The target is a thiol:disulfide interchange protein from Pedobacter.

Target sequence: MHAKTSGIRFIANMLPVAIKQAKASKKYIFVDAYADWCGPCKLLKSSTFADLQVSTFFNSHFVNVAIDMEKGGGIALAEDWDIQAYPTLLILDSTGKVVFRSVGFLRPKELLEFGRQGLNR

Starting antibody Fv, numbered sequentially along each chain: VH: EVQLQQSGPELVKPGASVKISCKASGYTFTSFDMNWMKQSPEKSLEWIGEINPESGKTTDNQKFKAKATLTVDKSSSTAYMQLKSLTSEDSAVYYCARLDFGYWGQGTSVTVSS VL: DIVLTQSPASLAVSLGQRATISCRASESVLIKNADWVQWYQQKPGQPPKVLIYAVSKLESGVPARFSGSGSGTDFSLNIHPVEEDDIAMYFCQQWYKYTLTFGGGTKLEIK

The two are predicted to dock like this:
Amino acid sequence: MHAKTSGIRFIANMLPVAIKQAKASKKYIFVDAYADWCGPCKLLKSSTFADLQVSTFFNSHFVNVAIDMEKGGGIALAEDWDIQAYPTLLILDSTGKVVFRSVGFLRPKELLEFGRQGLNR
Amino acid sequence: EVQLQQSGPELVKPGASVKISCKASGYTFTSFDMNWMKQSPEKSLEWIGEINPESGKTTDNQKFKAKATLTVDKSSSTAYMQLKSLTSEDSAVYYCARLDFGYWGQGTSVTVSS
Amino acid sequence: DIVLTQSPASLAVSLGQRATISCRASESVLIKNADWVQWYQQKPGQPPKVLIYAVSKLESGVPARFSGSGSGTDFSLNIHPVEEDDIAMYFCQQWYKYTLTFGGGTKLEIK
């Protein structure tokens, strides 16, 4: 068993599962739209998403999903969401409608502000 | 405090191999990829490759694929780079750096002379 | 591969004046990575230190007299006002997919 990891808990690639959970809990959805070759995407995983304040906030307020935009169902989602660059960070309502987005790497304080703004939409 | 401590200087003959260590402390070793760079006096920094310390998966600069082998030991939080078939062109200072490049080892000087 | 060409290779500037260092990429670095160019300072006998990340974002603890700008293929590091502590080598660096490349470096000296 690997050492315990802290950070934002992500559903991997399964947007329909995220939507179902978001409807049941009446939460917004946070999407990490990434590619596995993307350096800044890996840095988000290692730094910003691991930050204690960030993970506490996002794990309590959102259903979180990370989707590889270049594999599986992510390919169609990248087209539907018009993903032009990685990472793209999205806030969806509980029905899966995009209500807020940000392109590029964010530090913990920036990501907290993004999340707070998303909850006001 | 995050620290990356590299092994000491190496003076070696052509054709030999060396293994440079980079011991990490002050953070969760498996959370950040480890990168290796070469800096020779006549050249800028060159990226050698990176290793994911959780999986052991590497991504190599094609130029160094036959020269360098990257490994990790999770139990000691140590990354390694082995350089083989050394020539004078391999004389340089070698650095490890955590993915965010905000934390670098102190460098390991390798001198290849006959 | 993306080649980063820095200019000038060497720069001598009077204290209090402006130093501008250019980094040109052989092709656009915006191919599906959001802009990511880093600038480093390296003093003799020390490893490089990040000054600027993501083109223009200032690293924690770095003085505001350092700034970065640019897009596409043309990027700049600006130091204003130049102080004696700024004598160093400066490098740009980019991420293109899995591959990282560095500029050739610029030596900054005080006149």
């Amino acid at each position: 068993m690997h050492a315990k990891t802290s950070g934002i808990r992500f559903i991997a690639n399964m947007l329909p599962v995220a939507i179902k959970q978001a409807k049941a809990s009446k939460k917004y959805i946070f999407v990490d739209a990434y590619a596995d070759w993307c350096g800044p995407c890996k840095l988000l995983k290692s730094s910003t998403f691991a930050d204690l304040q960030v993970s506490t906030f996002f794990n309590s307020h959102f259903v979180n999903v990370a989707i590889d935009m270049e594999k599986g169902g992510g390919i169609a989602l990248a087209e539907d969401w018009d993903i032009q660059a990685y990472p793209t960070l999205l806030i969806l309502d509980s029905t899966g409608k995009v209500v807020f987005r940000s392109v590029g790497f964010l530090r913990p304080k920036e990501l907290l502000e993004f999340g707070r703004q998303g909850l006001n939409r | 405090e995050v620290q990356l401590q590299q092994s000491g200087p190496e003076l070696v003959k052509p054709g030999a191999s060396v293994k440079i260590s980079c011991k990490a402390s002050g953070y969760t070793f498996t959370s950040f990829d480890m990168n290796w760079m070469k800096q020779s006096p006549e050249k800028s920094l060159e990226w050698i490759g990176e290793i994911n310390p959780e999986s052991g998966k590497t991504t190599d600069n094609q130029k160094f694929k036959a020269k360098a082998t990257l490994t990790v030991d999770k139990s000691s939080s140590t990354a390694y780079m082995q350089l083989k078939s050394l020539t004078s062109e391999d004389s340089a200072v070698y650095y490890c750096a955590r993915l965010d490049f905000g934390y670098w080892g102190q460098g390991t000087s390798v001198t290849v002379s006959s | 591969d993306i080649v980063l060409t820095q200019s000038p290779a060497s720069l001598a500037v009077s204290l209090g004046q402006r130093a501008t260092i250019s980094c040109r990429a052989s092709e656009s670095v915006l191919i599906k990575n959001a802009d990511w160019v880093q600038w480093y300072q390296q003093k003799p006998g020390q490893p490089p230190k990040v000054l600027i990340y993501a083109v223009s974002k200032l690293e924690s603890g770095v003085p505001a007299r350092f700034s970065g700008s640019g897009s596409g293929t043309d990027f700049s590091l600006n130091i204003h006002p130049v102080e004696e502590d700024d004598i160093a080598m400066y490098f740009c660096q980019q991420w293109y997919k899995y591959t990282l490349t560095f500029g050739g470096g610029t030596k900054l000296e005080i006149k």

All structures and binding outcomes here come from a prediction model, not from experiments.

## Mutant 1

This mutant has tyrosine in place of VH Asp33, glutamine in place of VH Leu99, arginine in place of VL Lys32 and tyrosine in place of VL Asp35. It is a better predicted binder and becomes the working design.

VL Arg32 forms a salt bridge with target Glu79 and hydrogen-bonds to the Ile83 backbone, neither of which lysine did. (Residues without VH or VL are the target's.) VL Tyr35, replacing an idle aspartate, lies against Ala85, Val103 and Gly104 and pairs backbones with Tyr86. VH Gln99 adds a hydrogen bond to Ser46. Together these gains seem to outweigh losing the salt bridge between VH Asp33 and Lys42.

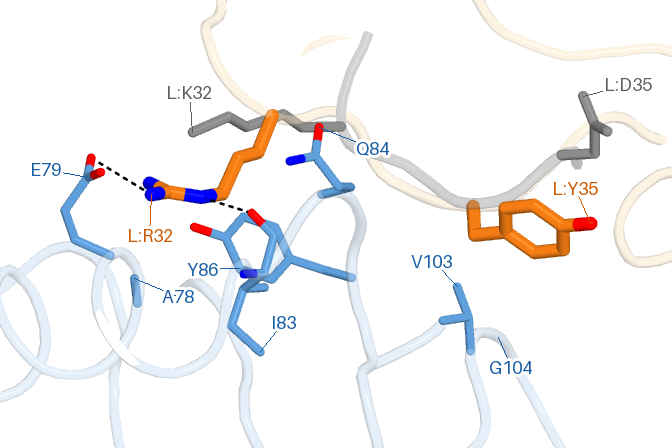
Arginine in place of VL Lys32 and tyrosine in place of VL Asp35 near Glu79, Ile83, Tyr86 and Val103, with old side chains gray, new ones orange and target residues blue. The close-ups each come from a single predicted structure, whose polar contacts are dashed; the description keeps to bonds found in a majority of the models.

## Mutant 2

Aspartate returns in place of VH Tyr33 and VL Tyr35, and lysine in place of VL Arg32, with isoleucine in place of VH Gln99. The mutant is far inferior by the score.

The Lys42 salt bridge from VH Asp33 is restored, but VL Lys32 touches only Tyr86, VL Asp35 holds nothing, and isoleucine's side chain cannot hydrogen-bond to Ser46. That salt bridge appears to be poor compensation.

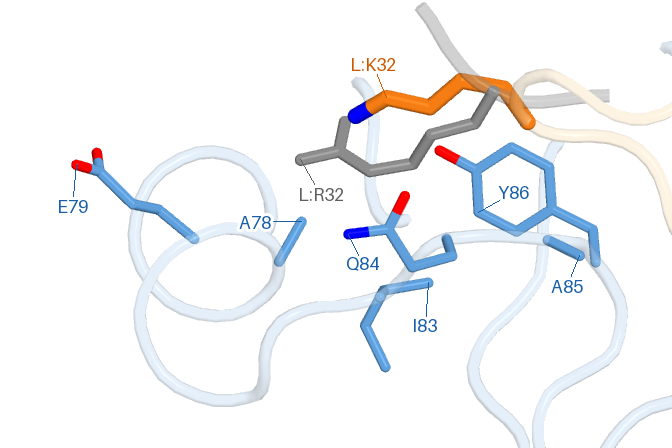
Lysine in place of VL Arg32, near Glu79, Ile83 and Tyr86.

## Mutant 3

With phenylalanine in place of VL Tyr35, asparagine in place of VL Tyr53 and glutamate in place of VL Tyr98, the Fv is much less likely to bind, by the model.

No reliable pose emerges. Removing the rings that rested on Phe105, Arg107 and Trp37 may matter more than the hydroxyl lost at VL 35.

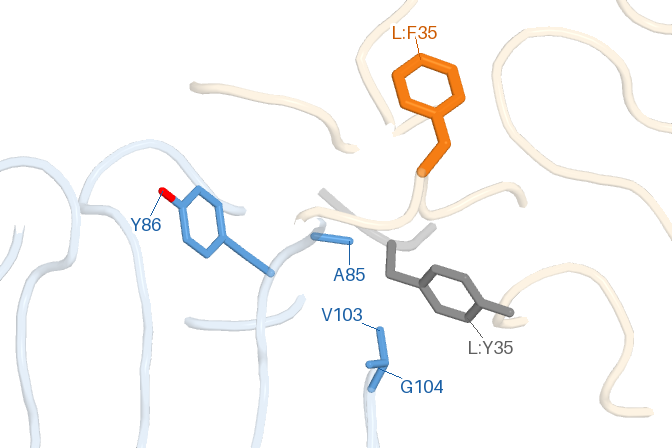
Phenylalanine in place of VL Tyr35, overlaid on the earlier pose near Ala85, Val103 and Gly104.

## Mutant 4

Serine in place of VL Asn33, valine in place of VL Ala54 and phenylalanine in place of VL Tyr98 give a better predicted binder, the new working design.

Valine reaches Phe105, which alanine did not, plausibly adding hydrophobic contact. VL Tyr53 leaves that ring and hydrogen-bonds to Glu110. The other substitutions preserve existing contacts: serine keeps the backbone bond to Tyr86, and phenylalanine still rests on Trp37.

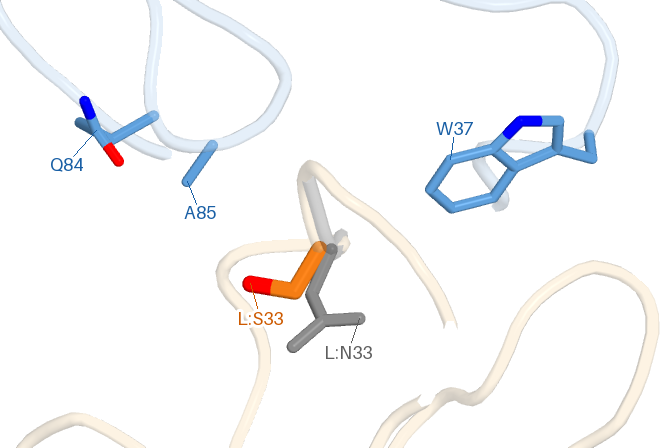
Serine in place of VL Asn33, near Trp37, Gln84 and Ala85.

## Mutant 5

Here glutamate stands in place of VH Tyr33, asparagine in place of VH Asp100, leucine in place of VL Ile31 and aspartate in place of VL Glu59. The result is a much poorer predicted binder.

The model cannot place it with confidence. Shortening VL Glu59 could break its salt bridge with Arg107, but the old contacts do not single out a cause.

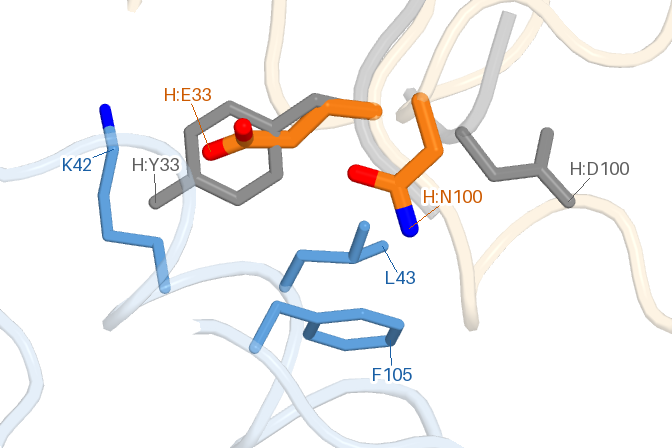
Asparagine in place of VH Asp100 and glutamate in place of VH Tyr33, overlaid on the earlier pose near Lys42 and Leu43.

## Mutant 6

This mutant carries leucine in place of VH Tyr33, glycine in place of VL Ser33, tryptophan in place of VL Tyr35 and glutamine in place of VL Trp36. By the score, it is greatly inferior.

Its pose is uncertain. VL Trp36 covered Pro40, Leu43 and Phe105, a nonpolar patch that probably suits glutamine badly. Glycine may also loosen the loop beside Tyr86.

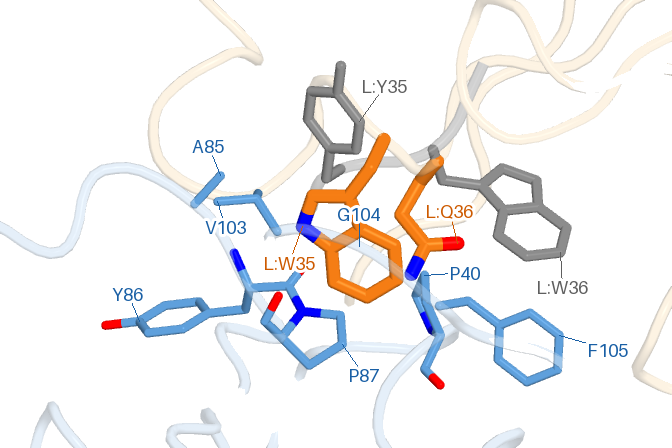
Tryptophan in place of VL Tyr35 and glutamine in place of VL Trp36, overlaid on the earlier pose near Pro40, Tyr86 and Phe105.

## Mutant 7

Asparagine in place of VH Tyr33, serine in place of VH Glu50, arginine in place of VL Tyr53 and leucine in place of VL Lys97 make binding far less likely, by the model.

No dependable complex forms. Serine cannot replace the salt bridge from VH Glu50 to Lys42, and the new arginine may be repelled by Arg107.

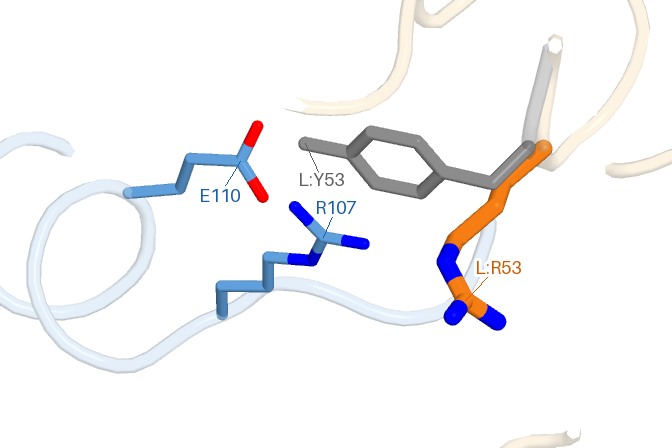
Arginine in place of VL Tyr53, overlaid on the earlier pose near Arg107 and Glu110.

## Mutant 8

The substitutions are all in VL: isoleucine in place of Arg32, alanine in place of Ser33, valine in place of Tyr35 and arginine in place of Trp95. Predicted binding is much poorer.

The pose is unresolved. Isoleucine's side chain cannot donate a hydrogen bond to Ile83, valine offers less surface to Val103, and arginine puts charge where a ring covered Gly39 and Pro40. Any could contribute.

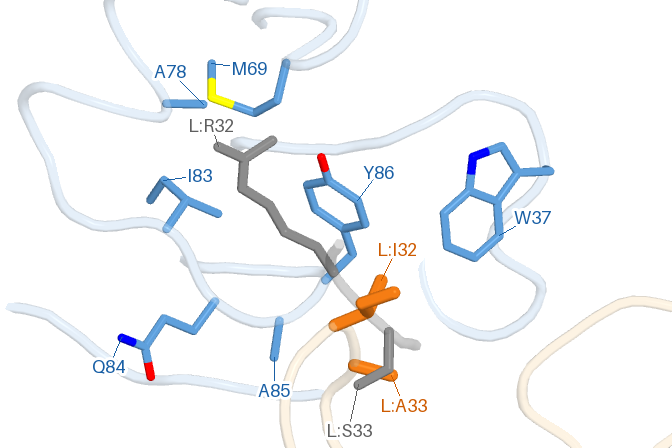
Isoleucine in place of VL Arg32 and alanine in place of VL Ser33, near Ile83, Gln84 and Tyr86.

## Mutant 9

A mutant with tyrosine in place of VH Gln99, tryptophan in place of VH Asp100 and VL Glu59, and isoleucine in place of VL Lys97 is far inferior by the score.

The model settles on no pose. The large VH rings may crowd the helix bearing Leu43, while VL 59 loses the charge that paired with Arg107.

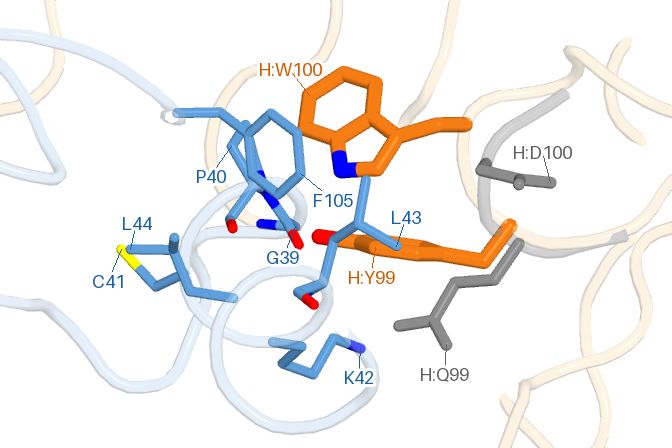
Tyrosine in place of VH Gln99 and tryptophan in place of VH Asp100, overlaid on the earlier pose near Lys42, Leu43 and Phe105.

## Mutant 10

Aspartate in place of VH Glu54, leucine in place of VH Phe101 and valine in place of VL Ala34 yield a much poorer predicted binder.

The Fv docks differently: VL Ala34 sat on Pro40, whereas valine only grazes Ala76 and Leu77. Neither VH position holds the target before or after, so the contacts leave the shift unexplained.

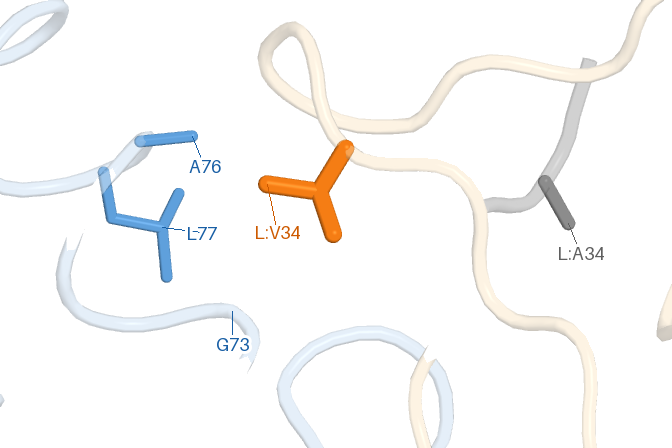
Valine in place of VL Ala34, with the old binder overlaid on the new pose near Ala76 and Leu77.

## Mutant 11

With alanine in place of VH Phe32, histidine in place of VH Asp100, valine in place of VL Leu30 and arginine in place of VL Trp95, the model rates binding as far less likely.

No convincing pose remains. Alanine removes the ring spanning Leu43, Ser46 and Ser47, and Pro40 again loses VL Trp95. Losing this aromatic cover is a plausible cause.

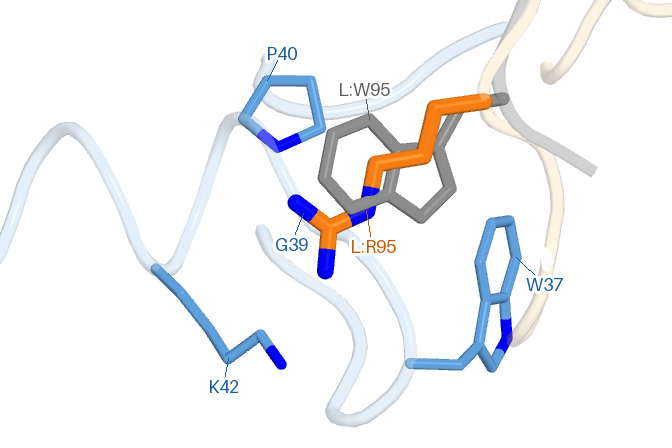
Arginine in place of VL Trp95, overlaid on the earlier pose near Gly39 and Pro40.

## Mutant 12

This mutant combines leucine in place of VH Phe101, alanine in place of VH Gly102, phenylalanine in place of VL Val29 and valine in place of VL Ala34. It is superior by the score and becomes the working design.

Valine extends alanine's Pro40 contact to Trp37 and Cys38, probably filling that nonpolar space better. VL Arg32 gains a hydrogen bond to Tyr86. VH Ala102 only brushes Arg107, and the other new residues make no lasting contact. The same leucine and valine appear in mutant 10, so their effect evidently depends on the accompanying substitutions.

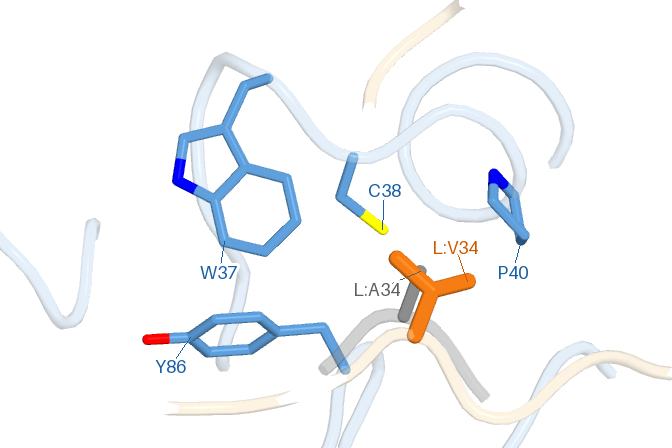
Valine in place of VL Ala34, near Trp37, Cys38 and Pro40.

## Mutant 13

VL takes phenylalanine in place of both Arg32 and Tyr35, glutamate in place of Lys57 and arginine in place of Glu59. This is a far poorer predicted binder.

The pose changes, with VL Phe32 landing on Leu15, Ile19 and Leu77 and VL Phe35 holding nothing. The charge reversals remove the salt bridges to Glu110 and Arg107 and would set like charges together, which may drive the move.

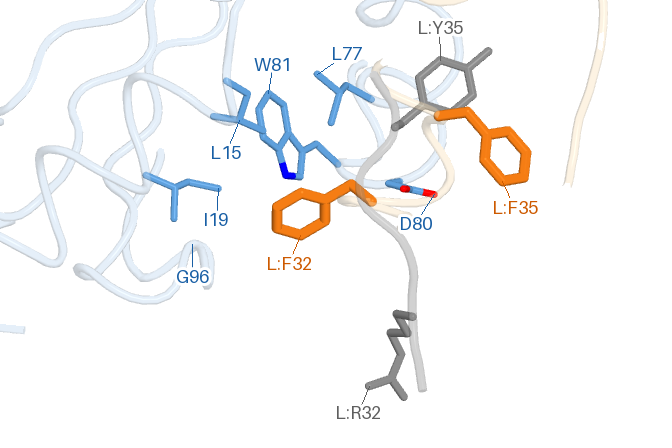
Phenylalanine in place of VL Arg32 and VL Tyr35, with the old binder overlaid on the new pose near Leu15, Ile19 and Leu77.

## Mutant 14

Histidine in place of VH Tyr33, aspartate in place of VH Glu50, tyrosine in place of VL Arg32 and alanine in place of VL Ser33 leave the Fv much less likely to bind, by the model.

Both VH positions lose Lys42; aspartate may be too short to reach it. VL Tyr32 rests on Ile83, Gln84 and Tyr86 but lacks arginine's hydrogen bonds. VL Ala33 keeps the backbone bond to Tyr86, so the other losses seem likelier causes.

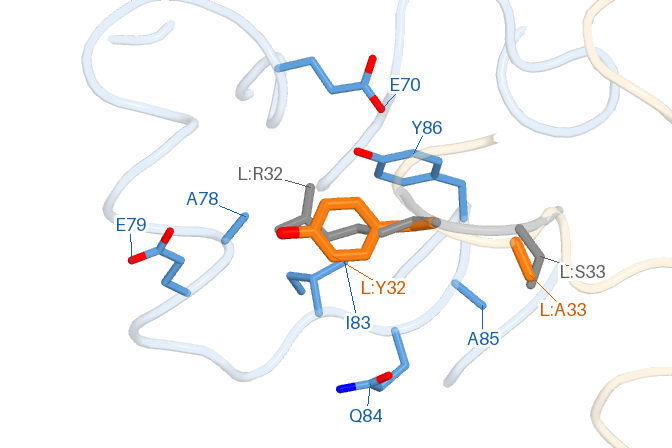
Tyrosine in place of VL Arg32 and alanine in place of VL Ser33, near Ile83, Gln84 and Tyr86.

## What the predictions favor

The best design accumulates the substitutions of mutants 1, 4 and 12. It has a confidently modelled interface and is a far better predicted binder than the starting Fv.

Final sequence: VH: EVQLQQSGPELVKPGASVKISCKASGYTFTSFYMNWMKQSPEKSLEWIGEINPESGKTTDNQKFKAKATLTVDKSSSTAYMQLKSLTSEDSAVYYCARQDLAYWGQGTSVTVSS VL: DIVLTQSPASLAVSLGQRATISCRASESFLIRSVYWVQWYQQKPGQPPKVLIYVVSKLESGVPARFSGSGSGTDFSLNIHPVEEDDIAMYFCQQWYKFTLTFGGGTKLEIK

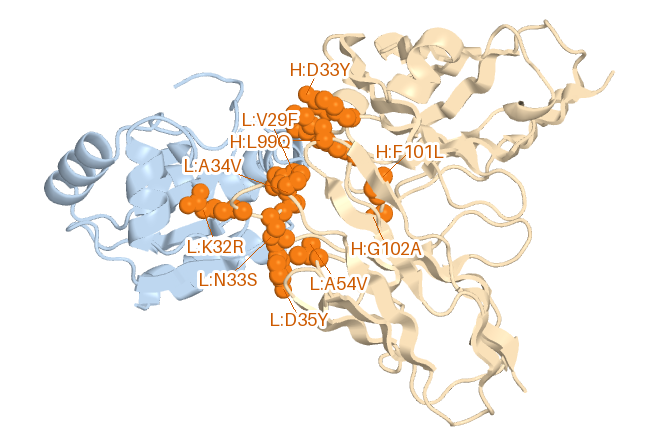
The final complex, with the target pale blue, the binder pale orange and side chains that differ from the start as orange spheres.

No substitution was tested alone, so these preferences are inferred. The predictions favor aromatic cover over Trp37, Pro40, Leu43 and Phe105, supplied by VH Phe32 and VL Trp36, Trp95 and Phe98, with valines at VL 34 and 54 filling in. Along the Ile83 to Tyr86 loop, they favor arginine at VL 32, backbone pairing from VL 33 and 35, and a tyrosine at VL 35 that reaches Val103.

Polar residues need matching partners: VH Gln99 for Ser46, VH Glu50 for Lys42, VL Glu59 for Arg107, and VL Lys57 and Tyr53 for Glu110. The predictions argue against shortening or reversing the charged partners, adding bulky rings at VH 99 and 100, and trading the aromatic cover for small or polar side chains.